# What a nanobody needs to hold a U2 small nuclear ribonucleoprotein B surface

A phenylalanine sits in an exposed loop of this target, next to a serine and close to an arginine at the end of a helix. The target is U2 small nuclear ribonucleoprotein B from Giardia intestinalis, a relative of the RNA-binding proteins of the splicing machinery. The binder is a nanobody that reaches this site with its CDR loops and part of its framework. All structures and outcomes here are computed: they are presumably sensible model estimates, not measurements, and whether any design really binds is unknown. Numbering simply counts along each chain.

Target sequence: MNMLERNGTILFSEIDDRLTSQQIREALFVACSSFGPVLRVSSNRKALRGKAFVVFLCFPDAVACAARLHGTSFLSASLNAQIV

Starting nanobody, the first parent sequence: QVQLVESGGGLVQAGGSLRLSCAASGRTSSIVAVGWFRQAQGKEREFVATINWETGRTYYTNSVKGRFTISRDDATNTVYLQMNSLKPEDTAIYYCAALTGSRPPGSRTIDYGLYWGQGTQVTVSS

Predicted complex (target, then binder):
């Protein structure tokens, strides 16, 4: 992997507390994979309450995904999506 | 507001092929992506493949790359999963899921939804 193909990680927050970790991971896999290859989705109702991480193979895909989903009603009243 | 029906599952010998179908109905114009997942007995449901409705880009989990192909037919609102070179470890219930997005007139936000089919069983014998 050259410098232009580094991973990109999104932190999603403000996720609806009523959703289970499995529901969050499944929804994020479908949505985020439409932007590019996803390596990992992490969520945990205790350590990551209201949050989830998505790791993309390619940084630009993570940027595009975060820009598209930020501020929407996806999994949330107003989803926060930021590159970390 | 989207209903999904999977079909095409069955019993097949290792090395064989199956094609799964996911027929979508209802507000299908709002579909932005469709994905396939699978769940083997005693395991958590796992991602298999997805197709972006706008761009046609496809992505696969590593264990199925080169063997499975996701595709769509706009005329029938159907998504397919062509499964070749099947292995016993591909045995699972296969589910399709549709991510929908719509912007109500005058709204700045997109309303997203996620809809699941009931699943179709795939069994690969050695």
């Amino acid at each position: 992997m050259n410098m232009l193909e580094r991973n990109g990680t999104i932190l999603f927050s403000e996720i609806d507390d009523r959703l289970t970790s499995q529901q969050i991971r499944e929804a994020l896999f479908v949505a985020c994979s439409s932007f590019g290859p996803v390596l990992r989705v992490s969520s945990n109702r205790k350590a990551l309450r209201g949050k989830a991480f998505v790791v993309f193979l390619c940084f630009p895909d993570a940027v595009a995904c975060a820009a598209r989903l930020h501020g929407t009603s996806f999994l949330s009243a107003s989803l926060n999506a930021q590159i970390v | 507001q989207v209903q999904l029906v999977e079909s095409g599952g069955g019993l097949v010998q290792a090395g064989g092929s199956l094609r799964l179908s996911c027929a979508a109905s209802g507000r299908t114009s709002s579909i932005v992506a469709v994905g396939w997942f699978r769940q083997a007995q005693g395991k958590e449901r796992e991602f298999v493949a997805t197709i972006n409705w706008e761009t046609g880009r496809t992505y696969y989990t590593n264990s199925v790359k080169g063997r499975f192909t996701i595709s769509r037919d706009d005329a029938t609102n159907t998504v397919y999963l062509q499964m070749n070179s099947l292995k016993p470890e591909d045995t699972a219930i296969y589910y399709c899921a549709a991510l929908t997005g719509s912007r109500p007139p005058g709204s700045r936000t997109i309303d997203y939804g996620l809809y699941w089919g009931q699943g179709t069983q795939v069994t690969v014998s050695s």

The phenylalanine is Phe74, beside Ser73; the arginine is Arg68. A second patch lies along a helix, from Glu26 to Phe35. In the starting model, the binder's CDR3 reaches Phe74, while its CDR2 and framework cover the helix.

## Asp52, Phe59, Val110 and Ile114

Problem: What happens with aspartate in place of Asn52 and phenylalanine in place of Tyr59, both in CDR2, plus valine in place of Ile110 and isoleucine in place of Leu114, both in CDR3?

Solution: This design is predicted to bind much more weakly, so the parent sequence stays. In the parent, Asn52 hydrogen-bonds to the backbone of the target's Ser34, Tyr59 covers Ser33 through Pro37, and Leu114 rests on Ala27 and Val30. The model finds no reliable placement for the variant, so its new contacts cannot be read. Aspartate adds a negative charge and phenylalanine drops a hydroxyl, which may contribute, but the four mutations cannot be separated.

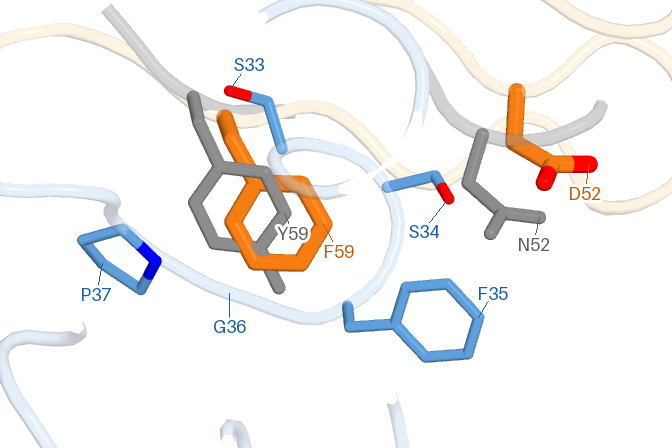
Close-up of phenylalanine in place of Tyr59 and aspartate in place of Asn52, with the old side chains gray, the new ones orange, and target residues Ser33, Ser34, Phe35, Gly36 and Pro37 blue. In every panel, a dashed line is a polar contact in that particular model; a bond that most other predictions lack is treated as absent in the text.

## Asn59, Val99 and Leu110

Problem: What do asparagine in place of Tyr59, valine in place of Leu99 and leucine in place of Ile110 do together?

Solution: This design is predicted to bind much more tightly, and it becomes the parent sequence. Asn59 keeps the target's Ser33 and Gly36 but gives up Phe35 and Pro37. Val99 still lies against Ala31 and Phe74 and adds Val30. Leu110 has only light contact with Asp16 and Arg18. The binder also shifts: Thr50 now hydrogen-bonds to the backbone of Val30, while Glu44 loses its salt bridge with Arg25. The shift as a whole may matter more than any one side chain, and the credit stays shared.

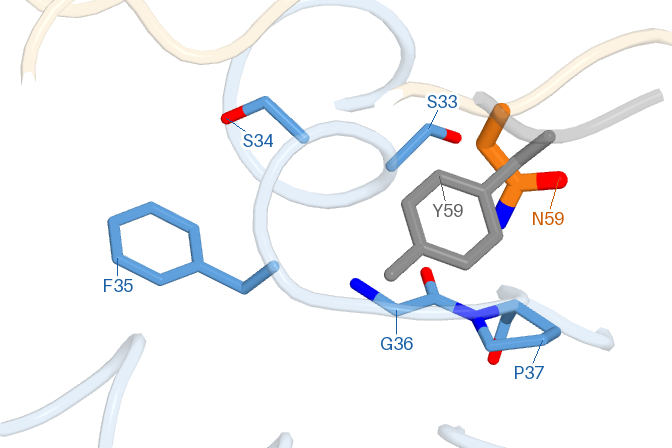
Close-up of asparagine in place of Tyr59, with target residues Ser33, Ser34, Phe35, Gly36 and Pro37.

## Tyr50 and Thr103

Problem: Can CDR2 take tyrosine in place of Thr50 while CDR3 takes threonine in place of Arg103?

Solution: The pair is predicted to bind much more weakly, and the parent sequence is kept. There, Thr50 hydrogen-bonds to the backbone of the target's Val30 and touches Ser33 and Ser34. Arg103 contacts Ser73, and its side chain hydrogen-bonds to the backbone of Ala77. No dependable pose emerges for the variant. Tyrosine is much larger than threonine and may crowd this spot, while threonine loses arginine's reach; the design does not say which matters.

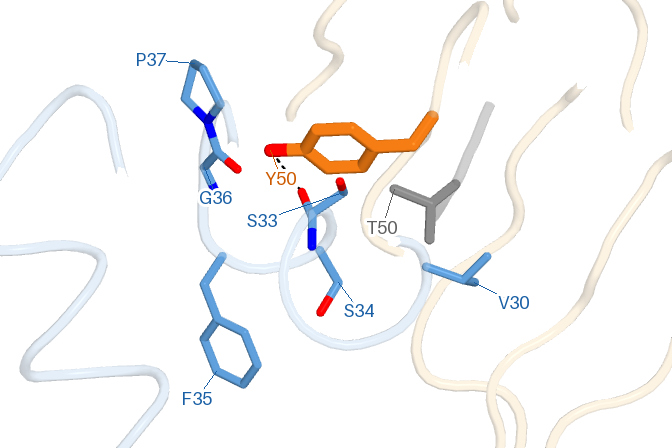
Close-up of tyrosine in place of Thr50, with target residues Val30, Ser33, Ser34, Phe35, Gly36 and Pro37.

## Thr52, Asn101, Asn111 and His114

Problem: How does the interface respond to threonine in place of Asn52, asparagine in place of Gly101, asparagine in place of Asp111 and histidine in place of Leu114?

Solution: It is predicted to bind much more weakly, and the mutations are dropped. Asn52 hydrogen-bonds to Ser34 of the target, both side chain and backbone, and Leu114 sits on Ala27. Gly101 and Asp111 make only light contact, near Ser73. The variant has no trustworthy pose. One plausible part of the loss is polar histidine replacing a greasy leucine, though four changes arrive at once.

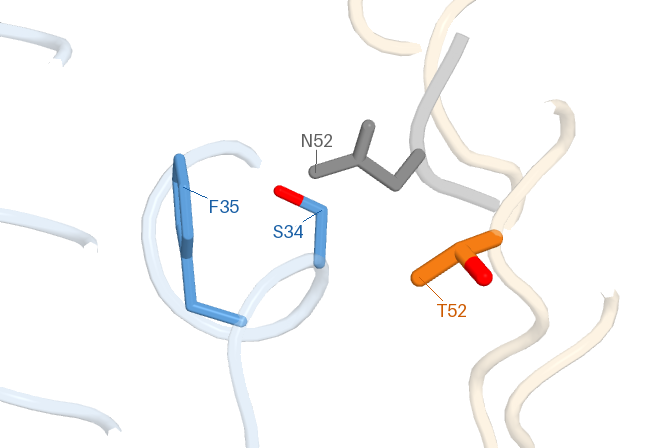
Close-up of threonine in place of Asn52, with target residues Ser34 and Phe35.

## Tyr51, Asp52 and Gln54

Problem: What follows from three CDR2 mutations: tyrosine in place of Ile51, aspartate in place of Asn52 and glutamine in place of Glu54?

Solution: The design is predicted to bind much more weakly, so the parent sequence remains. In it, Glu54 forms a salt bridge with the target's Arg68, and Asn52 holds Ser34. In the variant the binder shifts: Asp52 takes over the salt bridge with Arg68, Gln54 only grazes that arginine, and the bonds from residue 52 to Ser34 disappear. Tyr51 finds no lasting contact. Neutral glutamine cannot pair with arginine as glutamate does, and the replacement salt bridge seems not to make up for what is lost.

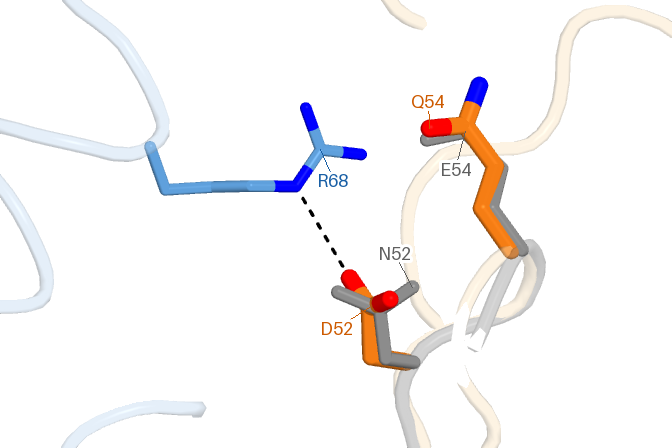
Close-up of aspartate in place of Asn52 and glutamine in place of Glu54, the old binder laid onto the new pose, with target residue Arg68.

## Asp54, Ile99 and Trp110

Problem: Does it help to put aspartate in place of Glu54, isoleucine in place of Val99 and tryptophan in place of Leu110?

Solution: The trio is predicted to bind much more weakly and is not carried forward. Asp54 keeps the negative charge but loses all steady contact with the target's Arg68, perhaps because its side chain is shorter. Ile99 touches the same Val30, Ala31 and Phe74 as valine did, so its contacts do not explain the loss. Trp110, despite its size, makes only light contact with Arg68, Thr72 and Ser73. The pose also shifts, and Asn52 loses its bond to the Ser34 side chain.

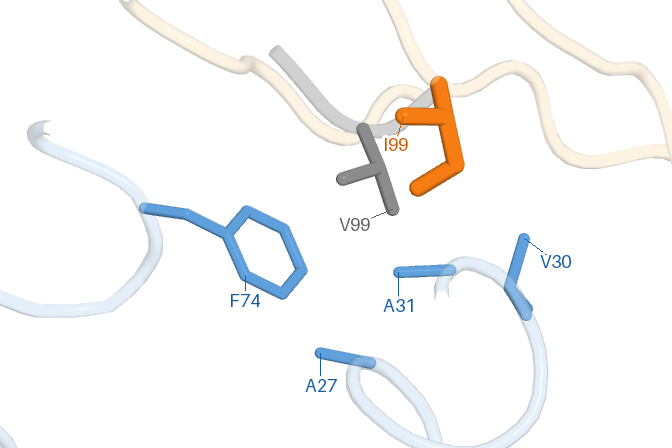
Close-up of isoleucine in place of Val99, with target residues Ala27, Val30, Ala31 and Phe74.

## Ile57, Tyr110 and Tyr114

Problem: What if isoleucine stands in place of Arg57, and tyrosine in place of both Leu110 and Leu114?

Solution: This design is predicted to bind much more weakly; the parent sequence holds. Its Arg57 forms a salt bridge with the target's Asp61 and hydrogen-bonds to the backbone of Phe35, while Leu114 rests on Ala27. Leu110 contributes little contact. The variant cannot be placed with confidence. Uncharged isoleucine cannot form a salt bridge with Asp61, a likely cost, though the two tyrosines may add their own.

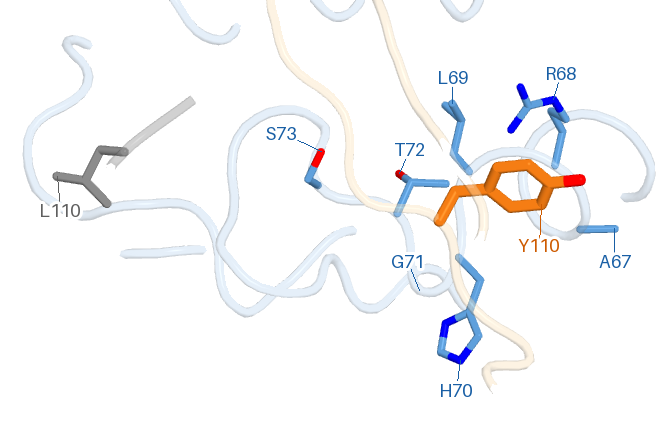
Close-up of tyrosine in place of Leu110, the variant laid onto the earlier design's pose, with target residues Ala67, Arg68, Leu69, His70, Gly71, Thr72 and Ser73.

## Trp35, Lys59 and His101

Problem: Is there room for tryptophan in place of Gly35 in CDR1, lysine in place of Asn59 and histidine in place of Gly101?

Solution: The model says no: this design is predicted to bind much more weakly, and the parent sequence continues. Gly35 only brushes the target's Val30, Asn59 lies on Ser33 and Gly36, and Gly101 lightly meets Thr72 and Ser73. The variant's pose is too uncertain to interpret. Two glycines give way to far bulkier residues, so crowding is a reasonable suspicion, but not one this design isolates.

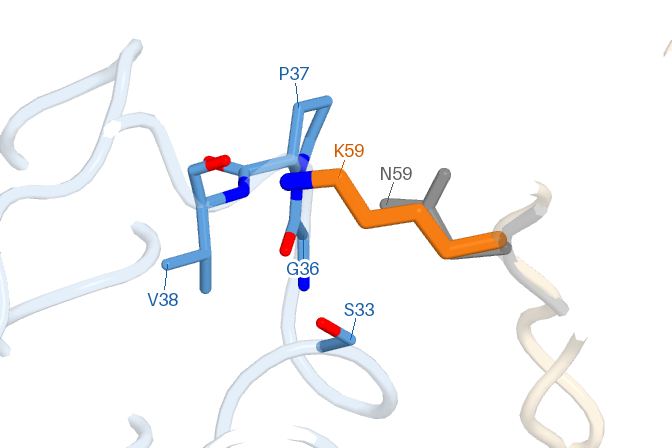
Close-up of lysine in place of Asn59, the variant laid onto the earlier design's pose, with target residues Ser33, Gly36, Pro37 and Val38.

## Tyr59 and Leu99

Problem: What happens when tyrosine in place of Asn59 and leucine in place of Val99 bring back two starting residues?

Solution: The design is predicted to bind much more weakly, and the parent sequence is unchanged. Tyr59 touches the target's Ser33 and Pro37, exchanging Gly36 for the proline. Leu99 keeps Ala31 and Phe74 but loses Val30. Elsewhere, Glu54 no longer lies against Arg68, and Arg103 leaves Ser73. The larger leucine may fit less well than valine, but the tyrosine changes alongside it.

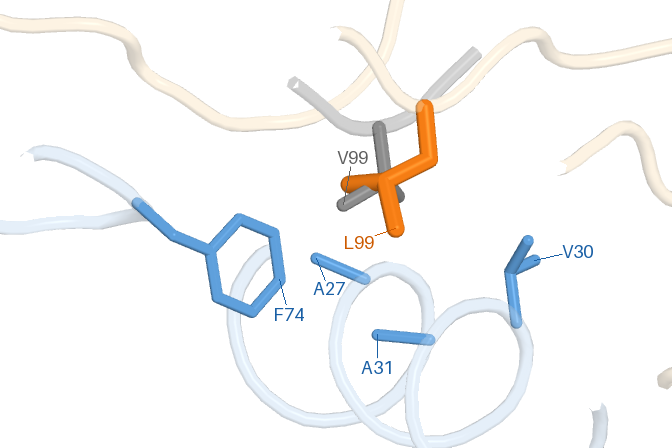
Close-up of leucine in place of Val99, with target residues Ala27, Val30, Ala31 and Phe74.

## Met50 and Trp112

Problem: Can larger side chains help, with methionine in place of Thr50 and tryptophan in place of Tyr112?

Solution: They are predicted to bind much more weakly, so neither is kept. Met50 still covers the target's Val30, Ser33 and Ser34, but the hydrogen bond to the backbone of Val30 is gone, since methionine's side chain cannot replace it. Tyr112 contacts Asp16 and Leu19 and hydrogen-bonds to Arg18; Trp112 exchanges all of this for Phe74. The whole pose moves as well, so the two effects stay tangled.

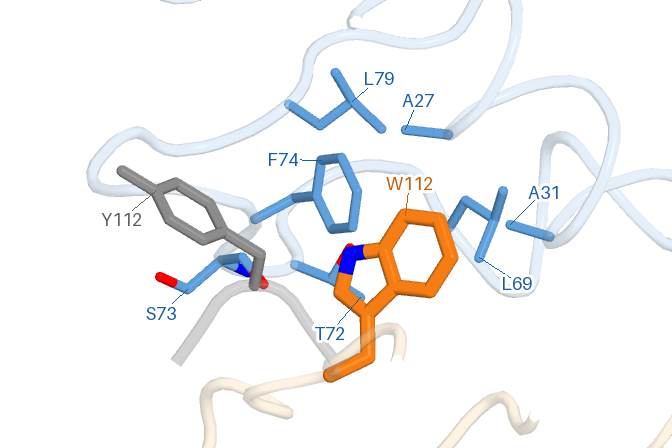
Close-up of tryptophan in place of Tyr112, the old binder laid onto the new pose, with target residues Ala27, Ala31, Leu69, Thr72, Ser73, Phe74 and Leu79.

## Asn32, Tyr59, Leu99 and His111

Problem: What is the effect of asparagine in place of Val32 in CDR1, tyrosine in place of Asn59, leucine in place of Val99 and histidine in place of Asp111?

Solution: The four together are predicted to bind much more weakly, and the parent sequence stands. Val32 lies against the target's Phe35; polar Asn32 loses it and only skims Arg68. Tyr59 gains Phe35 and Pro37 but leaves Ser33. Leu99 retains only Ala31, and His111 has slight contact with Ser73. Losing nonpolar contact with Phe35 and Phe74 may hurt, though the pose shifts too.

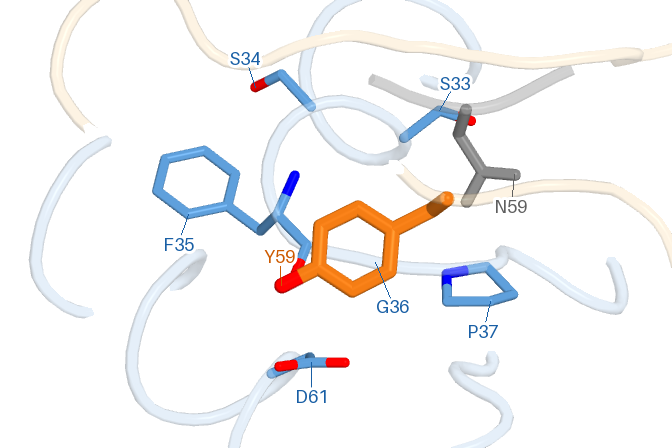
Close-up of tyrosine in place of Asn59, with target residues Ser33, Ser34, Phe35, Gly36, Pro37 and Asp61.

## His32, Ala101, Lys111 and Glu112

Problem: What do histidine in place of Val32, alanine in place of Gly101, lysine in place of Asp111 and glutamate in place of Tyr112 do?

Solution: This design is predicted to bind more tightly and becomes the parent sequence. His32 keeps the target's Phe35, adds Ala31 and hydrogen-bonds to Ser34. Ala101 lies on Thr72, and its backbone bonds to Arg68. Nearby, Arg103 gains bonds to the backbone of Ala67 and Arg68. Lys111 and Glu112 have no steady contact, and the old Tyr112 bond to Arg18 is lost. Histidine can both stack and hydrogen-bond, which may help, but the credit belongs to the group.

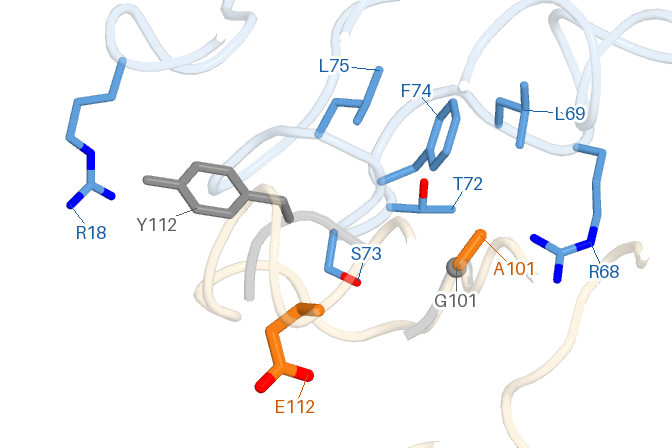
Close-up of glutamate in place of Tyr112 and alanine in place of Gly101, with target residues Arg18, Arg68, Leu69, Thr72, Ser73, Phe74 and Leu75.

## Tyr32 and Leu103

Problem: Would tyrosine in place of His32 and leucine in place of Arg103 serve better?

Solution: No, the pair is predicted to bind much more weakly, and the parent sequence is retained. Tyr32 still covers the target's Ala31 and Phe35 and adds Leu69, but loses the bond to Ser34. Arg103 has a like charge near Arg68, yet it hydrogen-bonds to the backbone of Ala67, Arg68 and His70. Leucine's side chain cannot form such bonds, a probable cost even with the repulsion gone.

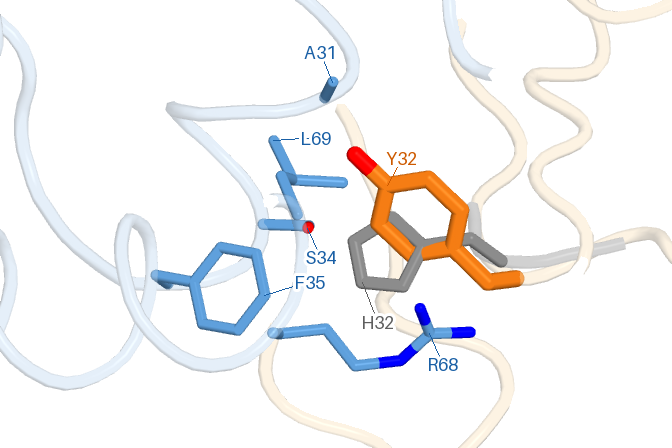
Close-up of tyrosine in place of His32, with target residues Ala31, Ser34, Phe35, Arg68 and Leu69.

## Tyr59 and Tyr100

Problem: What do two tyrosines do, one in place of Asn59 and one in place of Thr100 in CDR3?

Solution: The design is predicted to bind more tightly and is the new parent sequence. Asn59 lies on the target's Ser33 and hydrogen-bonds to the backbone of Ser33 and Gly36. Tyr59 gives up those bonds and instead covers Phe29, Ser33 and Pro37. Tyr100 only lightly meets Ser73 and Phe74. An aromatic ring suits nonpolar Phe29 and Pro37, a likely benefit, but the mutations are not tested apart.

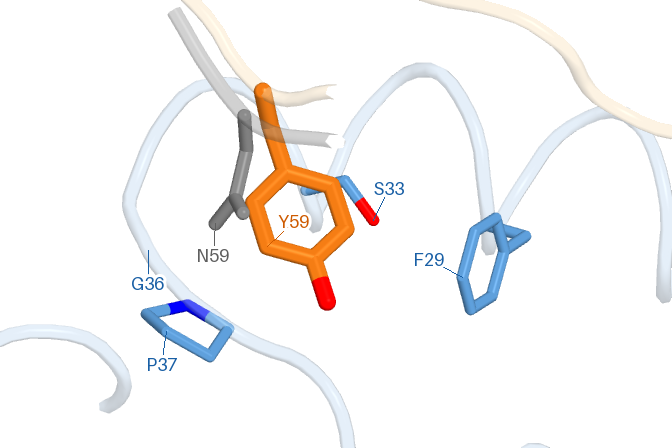
Close-up of tyrosine in place of Asn59, with target residues Phe29, Ser33, Gly36 and Pro37.

## Arg59 and Ile99

Problem: How do arginine in place of Tyr59 and isoleucine in place of Val99 compare?

Solution: They are predicted to bind much more weakly, and the parent sequence stays. Arg59 holds the target's Ser33 and Pro37 and adds Gly36, but loses Phe29, where a charged side chain is a poorer match than a ring. Ile99 even gains Val30 while keeping Ala31 and Phe74, so its contacts do not account for the result. Leu114, meanwhile, loses Val30.

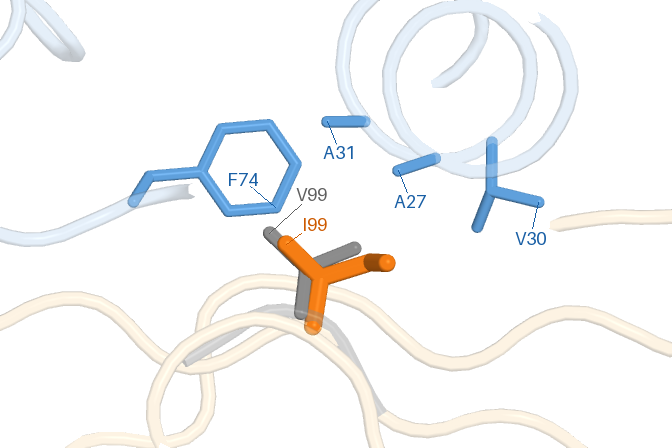
Close-up of isoleucine in place of Val99, with target residues Ala27, Val30, Ala31 and Phe74.

## Thr30 and Thr106

Problem: Do threonine in place of Ser30 in CDR1 and threonine in place of Gly106 in CDR3 change anything?

Solution: Hardly: the design is predicted to bind about as tightly, and the parent sequence is not replaced. Ser30 only brushes the target's Arg68, and Thr30 has no steady contact. Residue 106 moves from a light touch on Ala77 to one on Ser73. Both positions seem to lie at the edge of the interface, which fits the small effect.

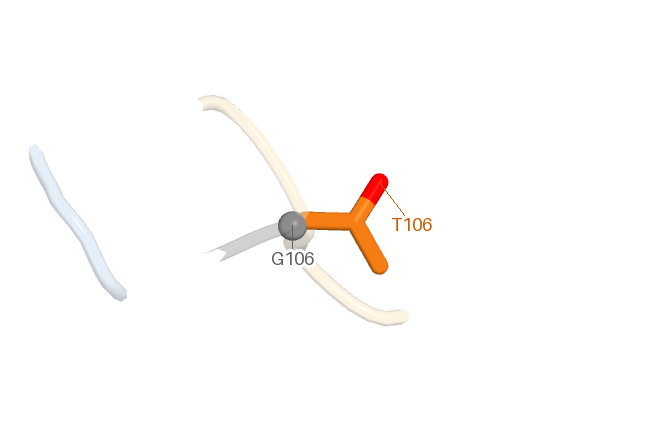
Close-up of threonine in place of Gly106, with no target residue close enough to be drawn.

## Thr30, Tyr106, Tyr111 and Arg114

Problem: What if threonine in place of Ser30 is joined by tyrosine in place of Gly106, tyrosine in place of Lys111 and arginine in place of Leu114?

Solution: This design is predicted to bind much more weakly, and the parent sequence survives. Leu114 rests on the target's Ala27 and Val30; Arg114 has no steady contact. Tyr111 gains Leu19, Ala27 and Leu75, and Tyr106 only grazes Ser73. A charged side chain is a poor exchange for leucine on a nonpolar patch, a likely part of the loss, though the new tyrosines are not cleared.

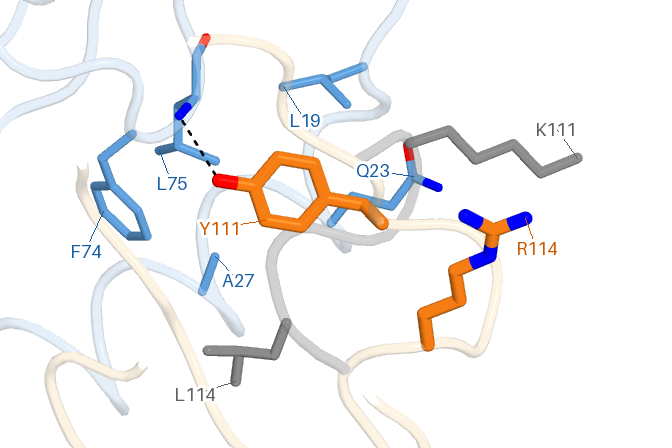
Close-up of tyrosine in place of Lys111 and arginine in place of Leu114, the old binder laid onto the new pose, with target residues Leu19, Gln23, Ala27, Phe74 and Leu75.

## Ile59 and Arg102

Problem: Can isoleucine in place of Tyr59 and arginine in place of Ser102 hold the same ground?

Solution: The pair is predicted to bind much more weakly, and the parent sequence is kept. Ile59 touches the target's Ser33, Gly36 and Pro37 but not Phe29. Arg102 keeps its backbone bonds to Ser73 but loses a further bond that Ser102 makes. Isoleucine is nonpolar but has no aromatic ring, which may matter beside Phe29; the change at 102 may matter as well.

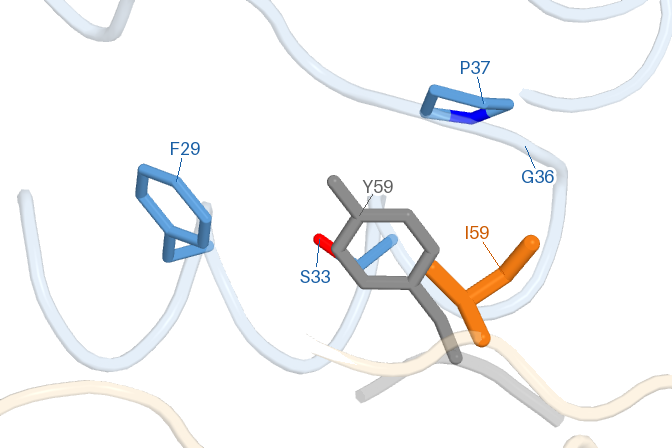
Close-up of isoleucine in place of Tyr59, with target residues Phe29, Ser33, Gly36 and Pro37.

## The best design and what this target wants

The best design is the one that gained Tyr59 and Tyr100. It is predicted to bind much more tightly than the starting nanobody.

Final nanobody sequence: QVQLVESGGGLVQAGGSLRLSCAASGRTSSIHAVGWFRQAQGKEREFVATINWETGRTYYTNSVKGRFTISRDDATNTVYLQMNSLKPEDTAIYYCAAVYASRPPGSRTLKEGLYWGQGTQVTVSS

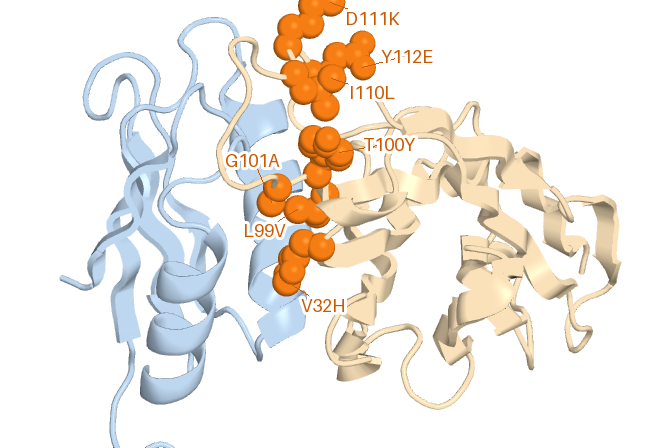
The whole final complex, with the target pale blue, the binder pale orange, and the side chains that differ from the start shown as orange spheres.

On the helix patch, the predictions favor small or medium nonpolar side chains. Leu114 sits on the target's Ala27 and Val30, and every design that replaces it does worse, always in company. Val99 serves Ala31 and Phe74; both leucine and isoleucine there appear only in weaker designs after valine arrives. Thr50 and Asn52 supply side-chain hydrogen bonds to the backbone of Val30 and Ser34, and no tested substitute keeps pace.

For charge, the predictions favor Glu54 against Arg68 and Arg57 against Asp61. Shortening or neutralizing Glu54 coincides with weaker predicted binding. Arg103 is worth keeping for its bonds to the target's backbone, despite the like charge of Arg68.

Position 59 depends on its surroundings: asparagine and tyrosine each appear in improved designs, but tyrosine also appears in weaker ones alongside Leu99. In the final design it wants an aromatic ring over Phe29 and Pro37, not arginine or isoleucine. His32 suits Phe35, Ser34 and Arg68 better than the asparagine or tyrosine tried there, with the usual doubt about partners.

What to avoid, by these predictions, is bulk at positions 35 and 50, charge at 114, and the loss of hydrogen bonds for the sake of a larger surface. Since most mutations came in groups, these remain leads to test one at a time.